# Study questions: replacements in a minibinder for an ISAs1 family transposase

The target is an ISAs1 family transposase from Allofrancisella inopinata.

Target sequence: MSTKATASIFHHFEQVSDPRINRKKRHKLIDIFFMTITAVICGANNWVMIEEFCKSKEEWLNNILDLENGIPSHDTFGRVFAALNTQEFIECFNQWMKDI

Starting binder sequence: QAESPLRRFLSGSDPAKTAALGRAALYFILYLARQTPPPPPDDDDDDGWSEEALRRYRERAAQRPQDDDFRRRWEAALRAFQ

Here is the predicted structure of the unmutated complex.
């Protein structure tokens, strides 16, 4: 497992604004990004498959991310990305890609 | 372990293929976000949205998605990466 690459994701994506205002957020924004990116790299092709991938890898993900509230539902994934500032996400993603 | 696409992607052992898959994955994620926007959270959800985020959502939802090849490009990048 590459701790450099994992730490790089967390560093680069800190600048993305969280679109949610609820003080009790069950899942951190950066954990949602990590889970989505890893699922898509592994072939998940919709939000339901992203949830299913993450559930199948929950032990591995929990060792990296410390997921106190388990795997988000596919609706949570979809809602976060629907509300996201895409320019911020694109810029952070591009900078991360330069580091790997 | 050696065949994990994620491990190979994160290691950057083939930079050209890693960059191609990364770019394709980025735009595919954004495509998924636009394909069928989920409804905003309601009062029963624990994730409310800021006014800024709600405004962005409404602007995007009002636009008609363009017909893009992002799925096809991402699938090709995955095949090439393997």
């Amino acid at each position: 497992m590459s701790t450099k690459a994992t730490a790089s994701i967390f560093h680069h994506f800190e600048q993305v604004s969280d679109p949610r205002i609820n003080r009790k957020k069950r899942h951190k924004l950066i954990d949602i990004f990590f889970m989505t990116i890893t699922a898509v790299i592994c072939g998940a092709n919709n939000w339901v498959m992203i949830e299913e991938f993450c559930k199948s890898k929950e032990e591995w993900l929990n060792n990296i991310l410390d997921l106190e509230n388990g795997i988000p539902s596919h609706d949570t994934f979809g809602r976060v990305f629907a509300a996201l500032n895409t320019q911020e996400f694109i810029e952070c993603f591009n900078q991360w890609m330069k580091d790997i | 372990q050696a065949e994990s696409p994620l491990r190979r992607f994160l290691s950057g052992s083939d930079p050209a293929k890693t960059a191609a898959l990364g770019r394709a994955a980025l735009y595919f994620i954004l495509y998924l976000a636009r394909q069928t926007p989920p409804p905003p959270p309601d009062d029963d959800d624990d994730d409310g949205w800021s006014e800024e985020a709600l405004r962005r959502y409404r602007e995007r939802a009002a636009q008609r998605p363009q017909d893009d090849d992002f799925r096809r490009r991402w699938e090709a990048a995955l095949r090439a990466f393997q």

Everything below is computed, not measured: a structure prediction model supplies both the poses and the interface score that decides how each mutant fares, and no assay stands behind either.

## A53V

The parent sequence, meaning the best design so far, is at this point the starting design. Binder residue A53 sits in helix 3, where its small side chain touches the target's P19. What happens when a slightly bulkier valine takes its place?

Result: A53V is expected to reduce affinity, so the parent sequence stands. V53 leaves P19 and rests against the target's A83 instead. Nearby, binder S50 loses its backbone-to-backbone hydrogen bond with P19. The extra bulk probably disturbs a close fit in which alanine is better sized.

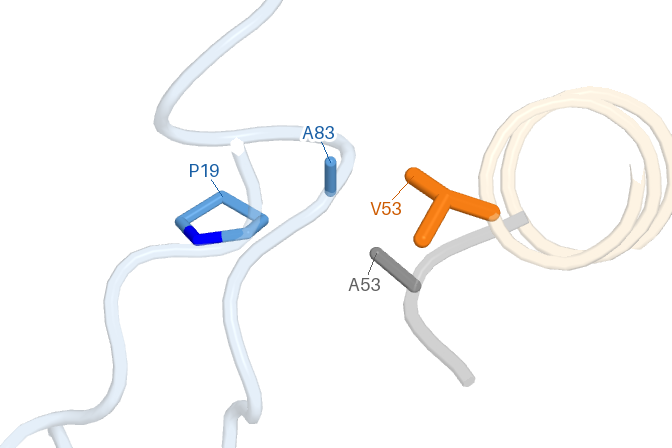
Close-up of A53V, with the old side chain in gray, the new one in orange and target residues P19 and A83 in blue. Throughout, dashed lines are the polar contacts of just the one model drawn; some don't hold up in repeat predictions, and the text doesn't count them.

## R60L

Binder R60, also in helix 3, uses its side chain to hydrogen-bond to the backbone of the target's F81, A82 and L84. Can leucine, similar in length but uncharged and nonpolar, do the job?

Result: Computed binding goes down, and R60 is kept. L60 touches only the target's A82. A leucine side chain cannot form hydrogen bonds, so the likely cost is the loss of R60's polar links to the target backbone. Binder W74, some distance away, also loses its hydrogen bond to the backbone of the target's V40.

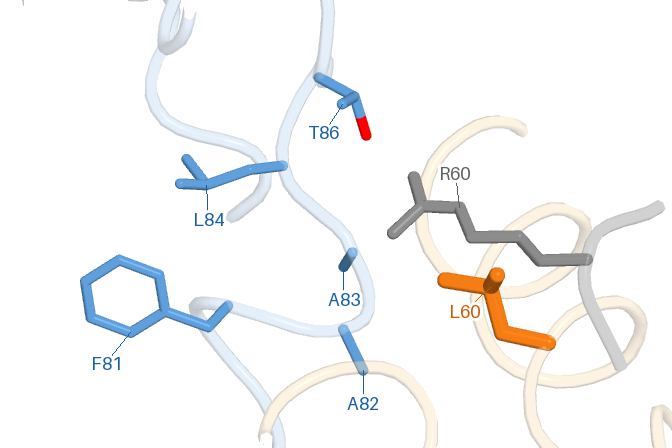
Close-up of R60L, with target residues F81, A82, A83, L84 and T86.

## W49L

W49 lies in the binder's long loop, just before helix 3, and contacts the target's R20, R79 and A83. Does leucine, which is still hydrophobic but smaller and not aromatic, serve as well?

Result: This mutant is predicted to diminish binding, and the parent sequence is unchanged. L49 still meets R79 and A83 and adds P19, but it loses R20. A flat aromatic ring can sit favorably beside positively charged arginines, and leucine offers no such ring, which may explain the drop.

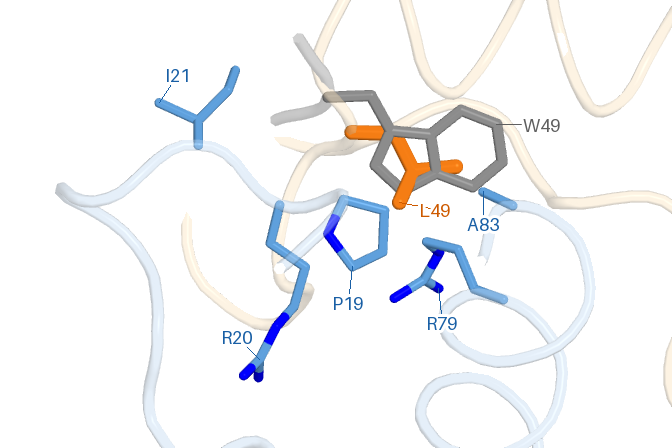
Close-up of W49L, with target residues P19, R20, I21, R79 and A83.

## L26V

In helix 2, binder L26 fills a greasy pocket formed by the target's F89, I90 and F93. Valine is just as hydrophobic in kind, only shorter. Is the difference felt?

Result: Predicted affinity is lower, and L26 stays. V26 keeps F89 and F93 but no longer reaches I90. The shorter side chain probably fills the pocket less well. Contacts in helix 1 shift too, with binder F9 losing the target's M97 and I100.

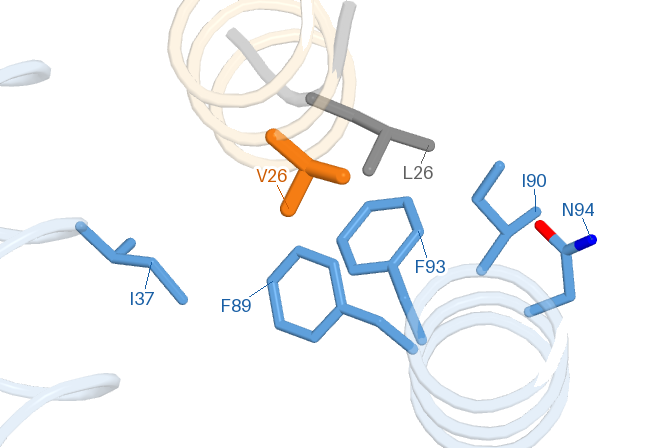
Close-up of L26V, with target residues I37, F89, I90, F93 and N94.

## R71Q

Binder R71, in helix 4, comes only marginally near the target's N45. Glutamine keeps the polarity but drops the positive charge. Does a residue this peripheral matter?

Result: The replacement is predicted to be damaging, so it is not carried forward. Q71 is as marginal to N45 as R71 was. Elsewhere, binder E75 gains a hydrogen bond to N45, while binder W74 loses the one to the backbone of V40. The direct contacts at position 71 do not explain the result.

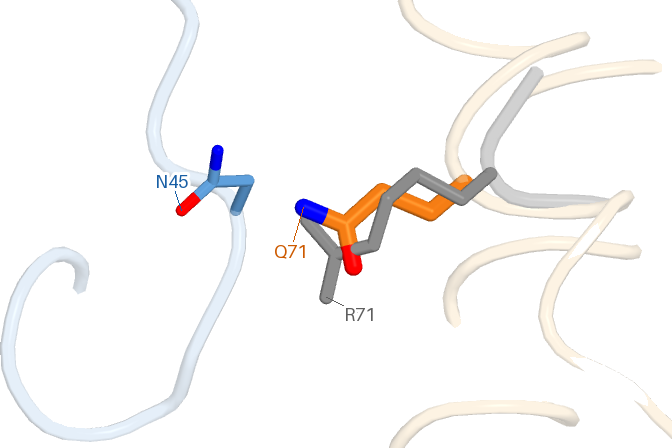
Close-up of R71Q, with target residue N45.

## R71I

The same binder position now receives isoleucine, which is neither charged nor polar. R71 has only its slight contact with the target's N45 to lose. Does the outcome differ from that of glutamine?

Result: Computed binding again goes down, and R71 remains. I71 has no lasting contact with the target. Both replacements remove the positive charge, so that charge may matter indirectly, but the contacts do not show how.

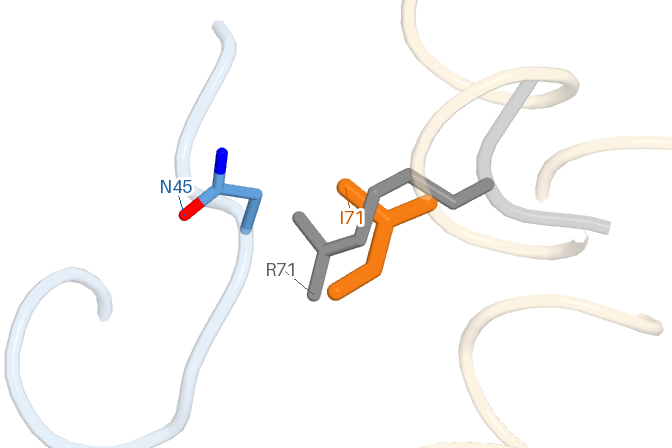
Close-up of R71I, with target residue N45.

## W49T

Back in the loop, binder W49 still touches the target's R20, R79 and A83. Threonine is smaller than leucine and partly polar. How does it compare with the parent's tryptophan?

Result: W49T is expected to reduce affinity, and W49 is retained. T49 loses all three of those neighbors and meets the target's D75 instead. As with leucine, the inferred cost is the loss of a large aromatic surface beside the arginines.

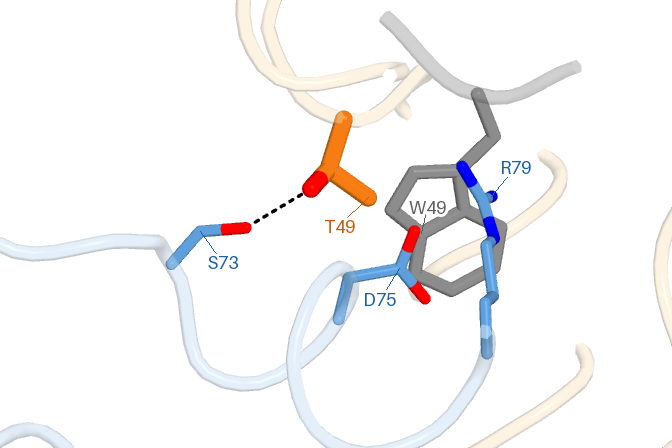
Close-up of W49T, with the old binder laid onto the new pose and target residues S73, D75 and R79.

## D46H

Binder D46 belongs to an acidic stretch of the loop and makes no lasting contact with the target in the parent sequence. What does swapping its negative charge for histidine do?

Result: The change is predicted to be tolerated, with no real difference in computed binding. It brings no gain, so D46 stays in the parent sequence. H46 makes no lasting contact either, which fits the neutral outcome.

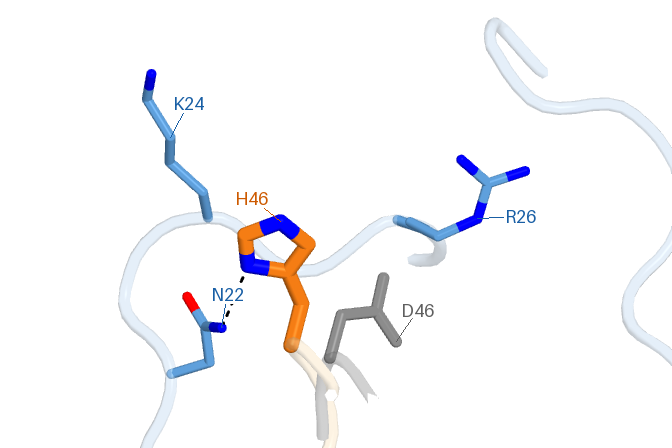
Close-up of D46H, with target residues N22, K24 and R26.

## S50A/R60Y

This mutant carries two replacements. Binder S50, at the end of the loop, shares a backbone-to-backbone hydrogen bond with the target's P19; R60, in helix 3, bonds through its side chain to the backbone of the target's F81, A82 and L84. Can alanine and tyrosine stand in for them?

Result: Together they are predicted to diminish binding, and neither is adopted. A50 loses the bond to P19 and just grazes R79, while Y60 makes no lasting contact. Losing R60's hydrogen bonds probably contributes, as R60L alone was also unfavorable, but the share due to S50A cannot be separated.

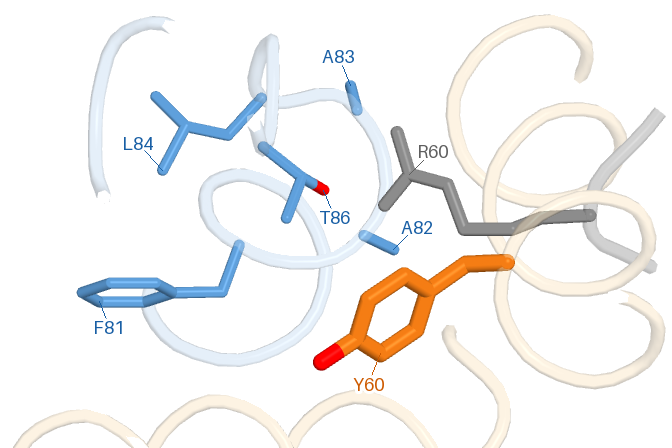
Close-up of R60Y, with target residues F81, A82, A83, L84 and T86.

## P38R

Binder P38, early in the loop, rests against the target's G78, R79 and A82. Arginine is longer, flexible and positively charged. Does it find a better partner?

Result: Predicted affinity is lower, so the proline is kept. R38 leaves all three residues and only skims the target's D75. Bringing positive charge close to the target's own R79 is a plausible drawback.

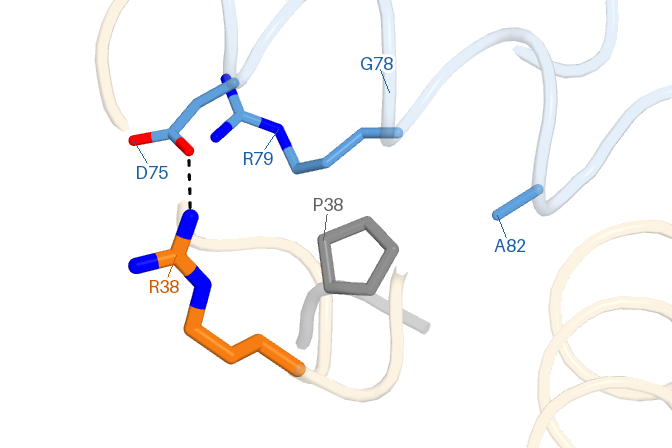
Close-up of P38R, with target residues D75, G78, R79 and A82.

## L26W/D45Y

Two binder positions change at once. L26, in helix 2, occupies the pocket of the target's F89, I90 and F93; D45, in the loop, has a fleeting contact with the target's R79. What do tryptophan and tyrosine bring?

Result: Computed binding is essentially level, and the parent sequence is retained. W26 reaches the target's F13, F33, I37, F89, F93 and W96 but gives up I90, while Y45 has no lasting contact. Binder F9 also loses M97 and I100, so the larger side chain's added contacts may be offset by losses nearby. The two effects cannot be told apart.

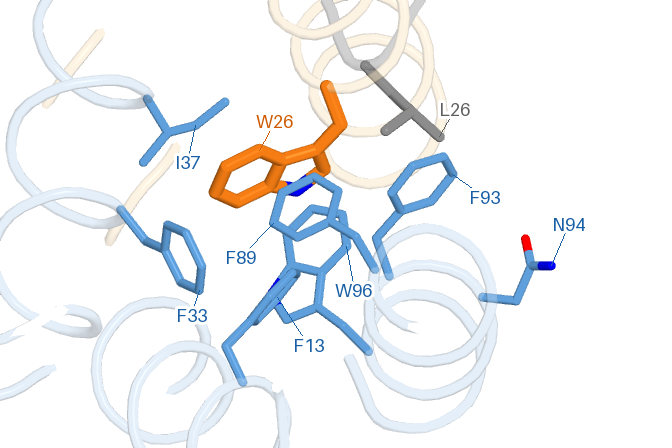
Close-up of L26W, with target residues F13, F33, I37, F89, F93, N94 and W96.

## F9W/L32V

Here binder F9, in helix 1, contacts the target's I41, W96, M97 and I100, and L32, near the end of helix 2, contacts N45, N46 and W47. One side chain grows to tryptophan; the other shrinks to valine. Does the exchange balance?

Result: The pair is predicted to be severely damaging, with a large drop in computed binding, and is dropped. W9 loses M97, and V32 keeps only W47. A new salt bridge between binder D47 and the target's R20 does not make up for this. A poorer hydrophobic fit is a reasonable inference, but the blame cannot be divided between the two.

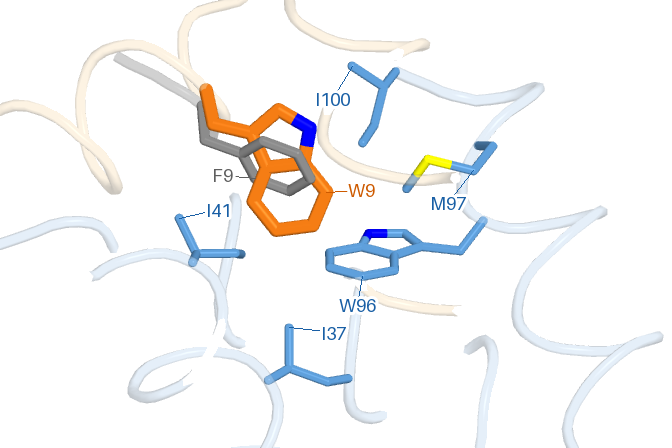
Close-up of F9W, with target residues I37, I41, W96, M97 and I100.

## L6F

Binder L6, near the start of helix 1, touches the target's T38 and W60. Phenylalanine is larger and aromatic. Does this part of the target have room for it?

Result: L6F is expected to enhance affinity, and it joins the parent sequence. F6 keeps T38, lets go of W60 and gains the target's F34 and I41. The bigger aromatic side chain likely covers more hydrophobic surface.

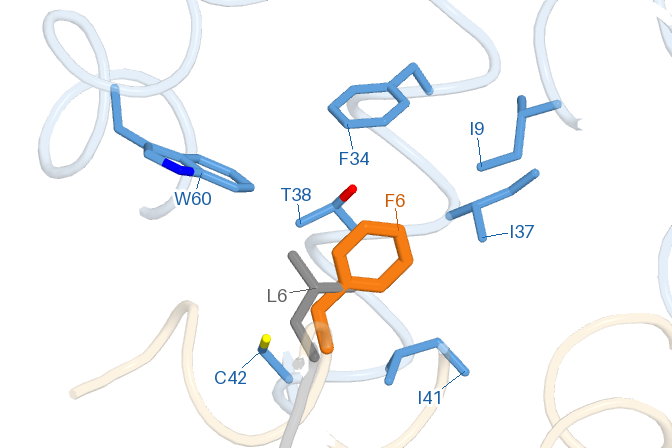
Close-up of L6F, with target residues I9, F34, I37, T38, I41, C42 and W60.

## L32R

In the parent sequence, which now includes F6, binder L32 touches the target's N46 and W47, and its backbone hydrogen-bonds to W47. What if its side chain becomes long and charged?

Result: Predicted affinity is far lower, and L32 is kept. R32 still touches N46 and W47, and its side chain gains a hydrogen bond to the backbone of N45, while the backbone bond to W47 disappears. The new polar link evidently does not compensate in the model; a charged group probably suits a leucine's place poorly.

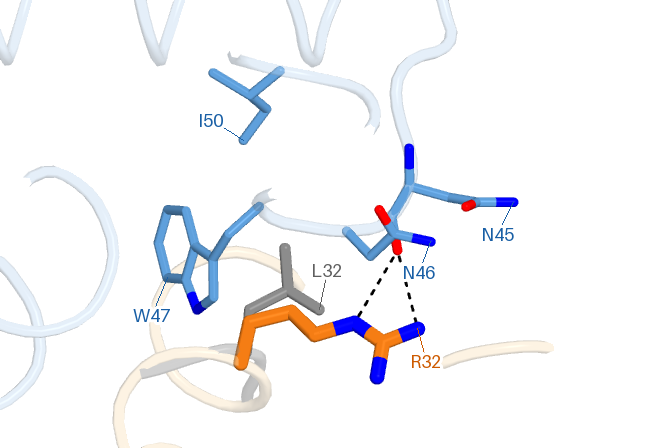
Close-up of L32R, with target residues N45, N46, W47 and I50.

## Y57M

Binder Y57, in helix 3, touches the target's A82. Methionine gives up the ring and the hydroxyl for a slender, flexible, hydrophobic chain. Is that a fair trade?

Result: The replacement is predicted to be advantageous and enters the parent sequence. M57 touches R79 and A83 as well as A82. Its flexible side chain may adapt better to this surface. Binder W49 also shifts, gaining contact with P19 and R20 while losing its hydrogen bond to the backbone of R79.

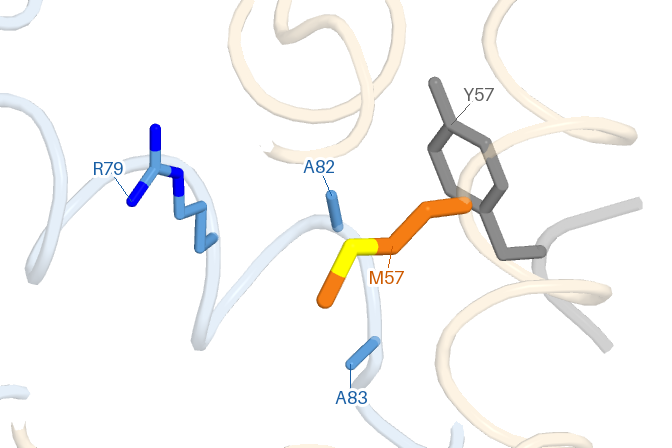
Close-up of Y57M, with target residues R79, A82 and A83.

## A25T/D45V

Binder A25, in helix 2, lies at the margin of the target's V40 and I41, and D45, in the loop, has no lasting contact. What follows when they become threonine and valine?

Result: Computed binding hardly moves, so the parent sequence is left as it was. T25 makes fuller contact with V40 and I41, but binder I29 loses V40; V45 touches nothing lasting. That trade may account for the level outcome, though the two replacements are not separated.

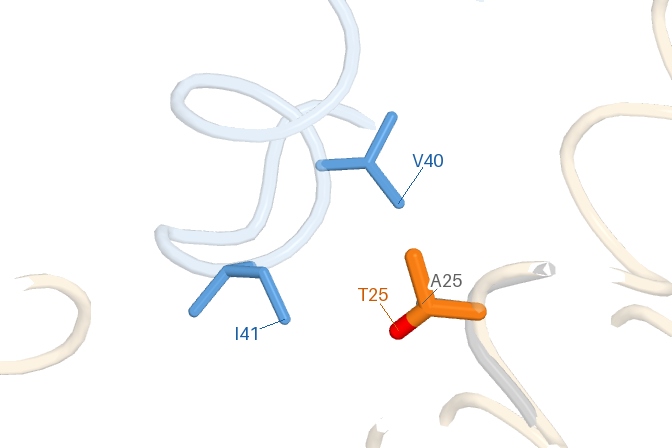
Close-up of A25T, with target residues V40 and I41.

## D42G/G48E

Both replacements fall in the binder's loop. D42 has no lasting contact with the target, while G48 shares a backbone-to-backbone hydrogen bond with the target's I21. How does the model judge glycine at 42 and glutamate at 48?

Result: Together they are predicted to boost binding, and both are carried forward. G42 still touches nothing lasting. E48 keeps the bond to I21, adds a backbone hydrogen bond to N22 and contacts both residues. Binder D45 also gains a salt bridge with the target's R79. Glutamate's larger side chain offers more contact than glycine's, but the pair was not tested separately.

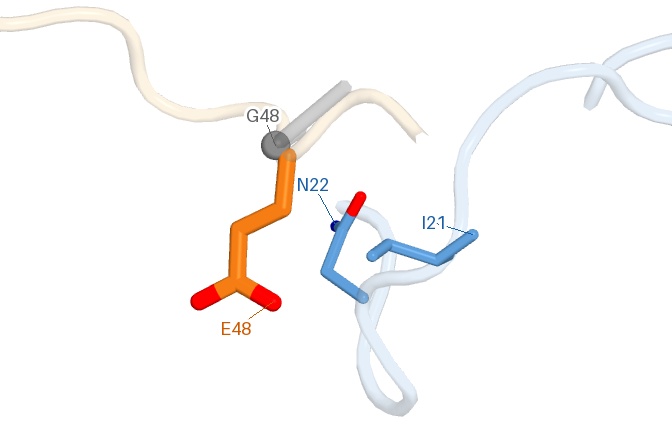
Close-up of G48E, with target residues I21 and N22.

## The best design

The last parent sequence is the overall best. It carries L6F, Y57M, D42G and G48E, and its predicted affinity is far higher than that of the starting design.

Final binder sequence: QAESPFRRFLSGSDPAKTAALGRAALYFILYLARQTPPPPPGDDDDDEWSEEALRRMRERAAQRPQDDDFRRRWEAALRAFQ

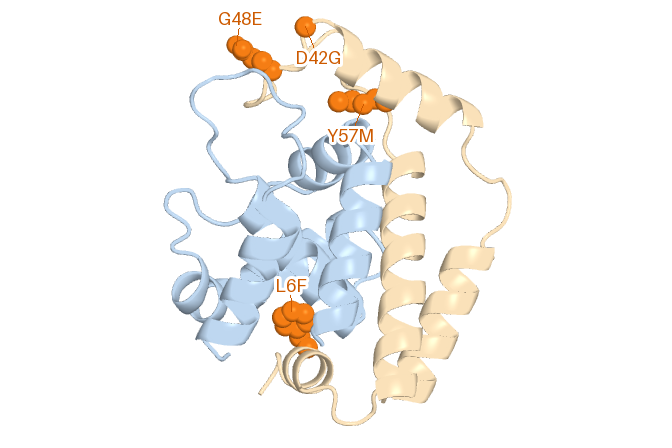
The whole final complex, with the target in pale blue, the binder in pale orange and the side chains that differ from the start as orange spheres.

## What this target wants from a binder

The predictions favor a hydrophobic core from helices 1 and 2. Position 6 prefers phenylalanine to leucine, against the target's F34, T38 and I41. Position 26 wants a side chain that fills the pocket around F89 and F93: valine falls short, while tryptophan, tried only alongside D45Y, brings no gain. Leucine is the best choice seen at position 32, where arginine is strongly disfavored; valine there, like tryptophan at position 9, was tested only in a pair that fared very badly.

In the loop and helix 3, tryptophan at 49 beats both leucine and threonine beside the target's R20 and R79. Arginine at 60 should stay, since its side chain bonds to the target's backbone. Position 57 favors a flexible, hydrophobic methionine over tyrosine, and position 53 favors a small alanine over valine. Proline suits position 38 better than arginine does.

The target's R20, R26 and R79 make acidic loop residues sensible partners, and the final model shows salt bridges to all three. Still, replacing D46 alone, or D45 as part of a pair, changed little in earlier parents, so no single aspartate is shown to be essential. Glutamate at 48 looks promising, with its credit shared with G42. R71 is best left alone, though the contacts do not say why.

Above all, avoid shortening side chains that fill pockets, placing charge where leucine sits at 32, and giving up R60's hydrogen bonds for bulk alone.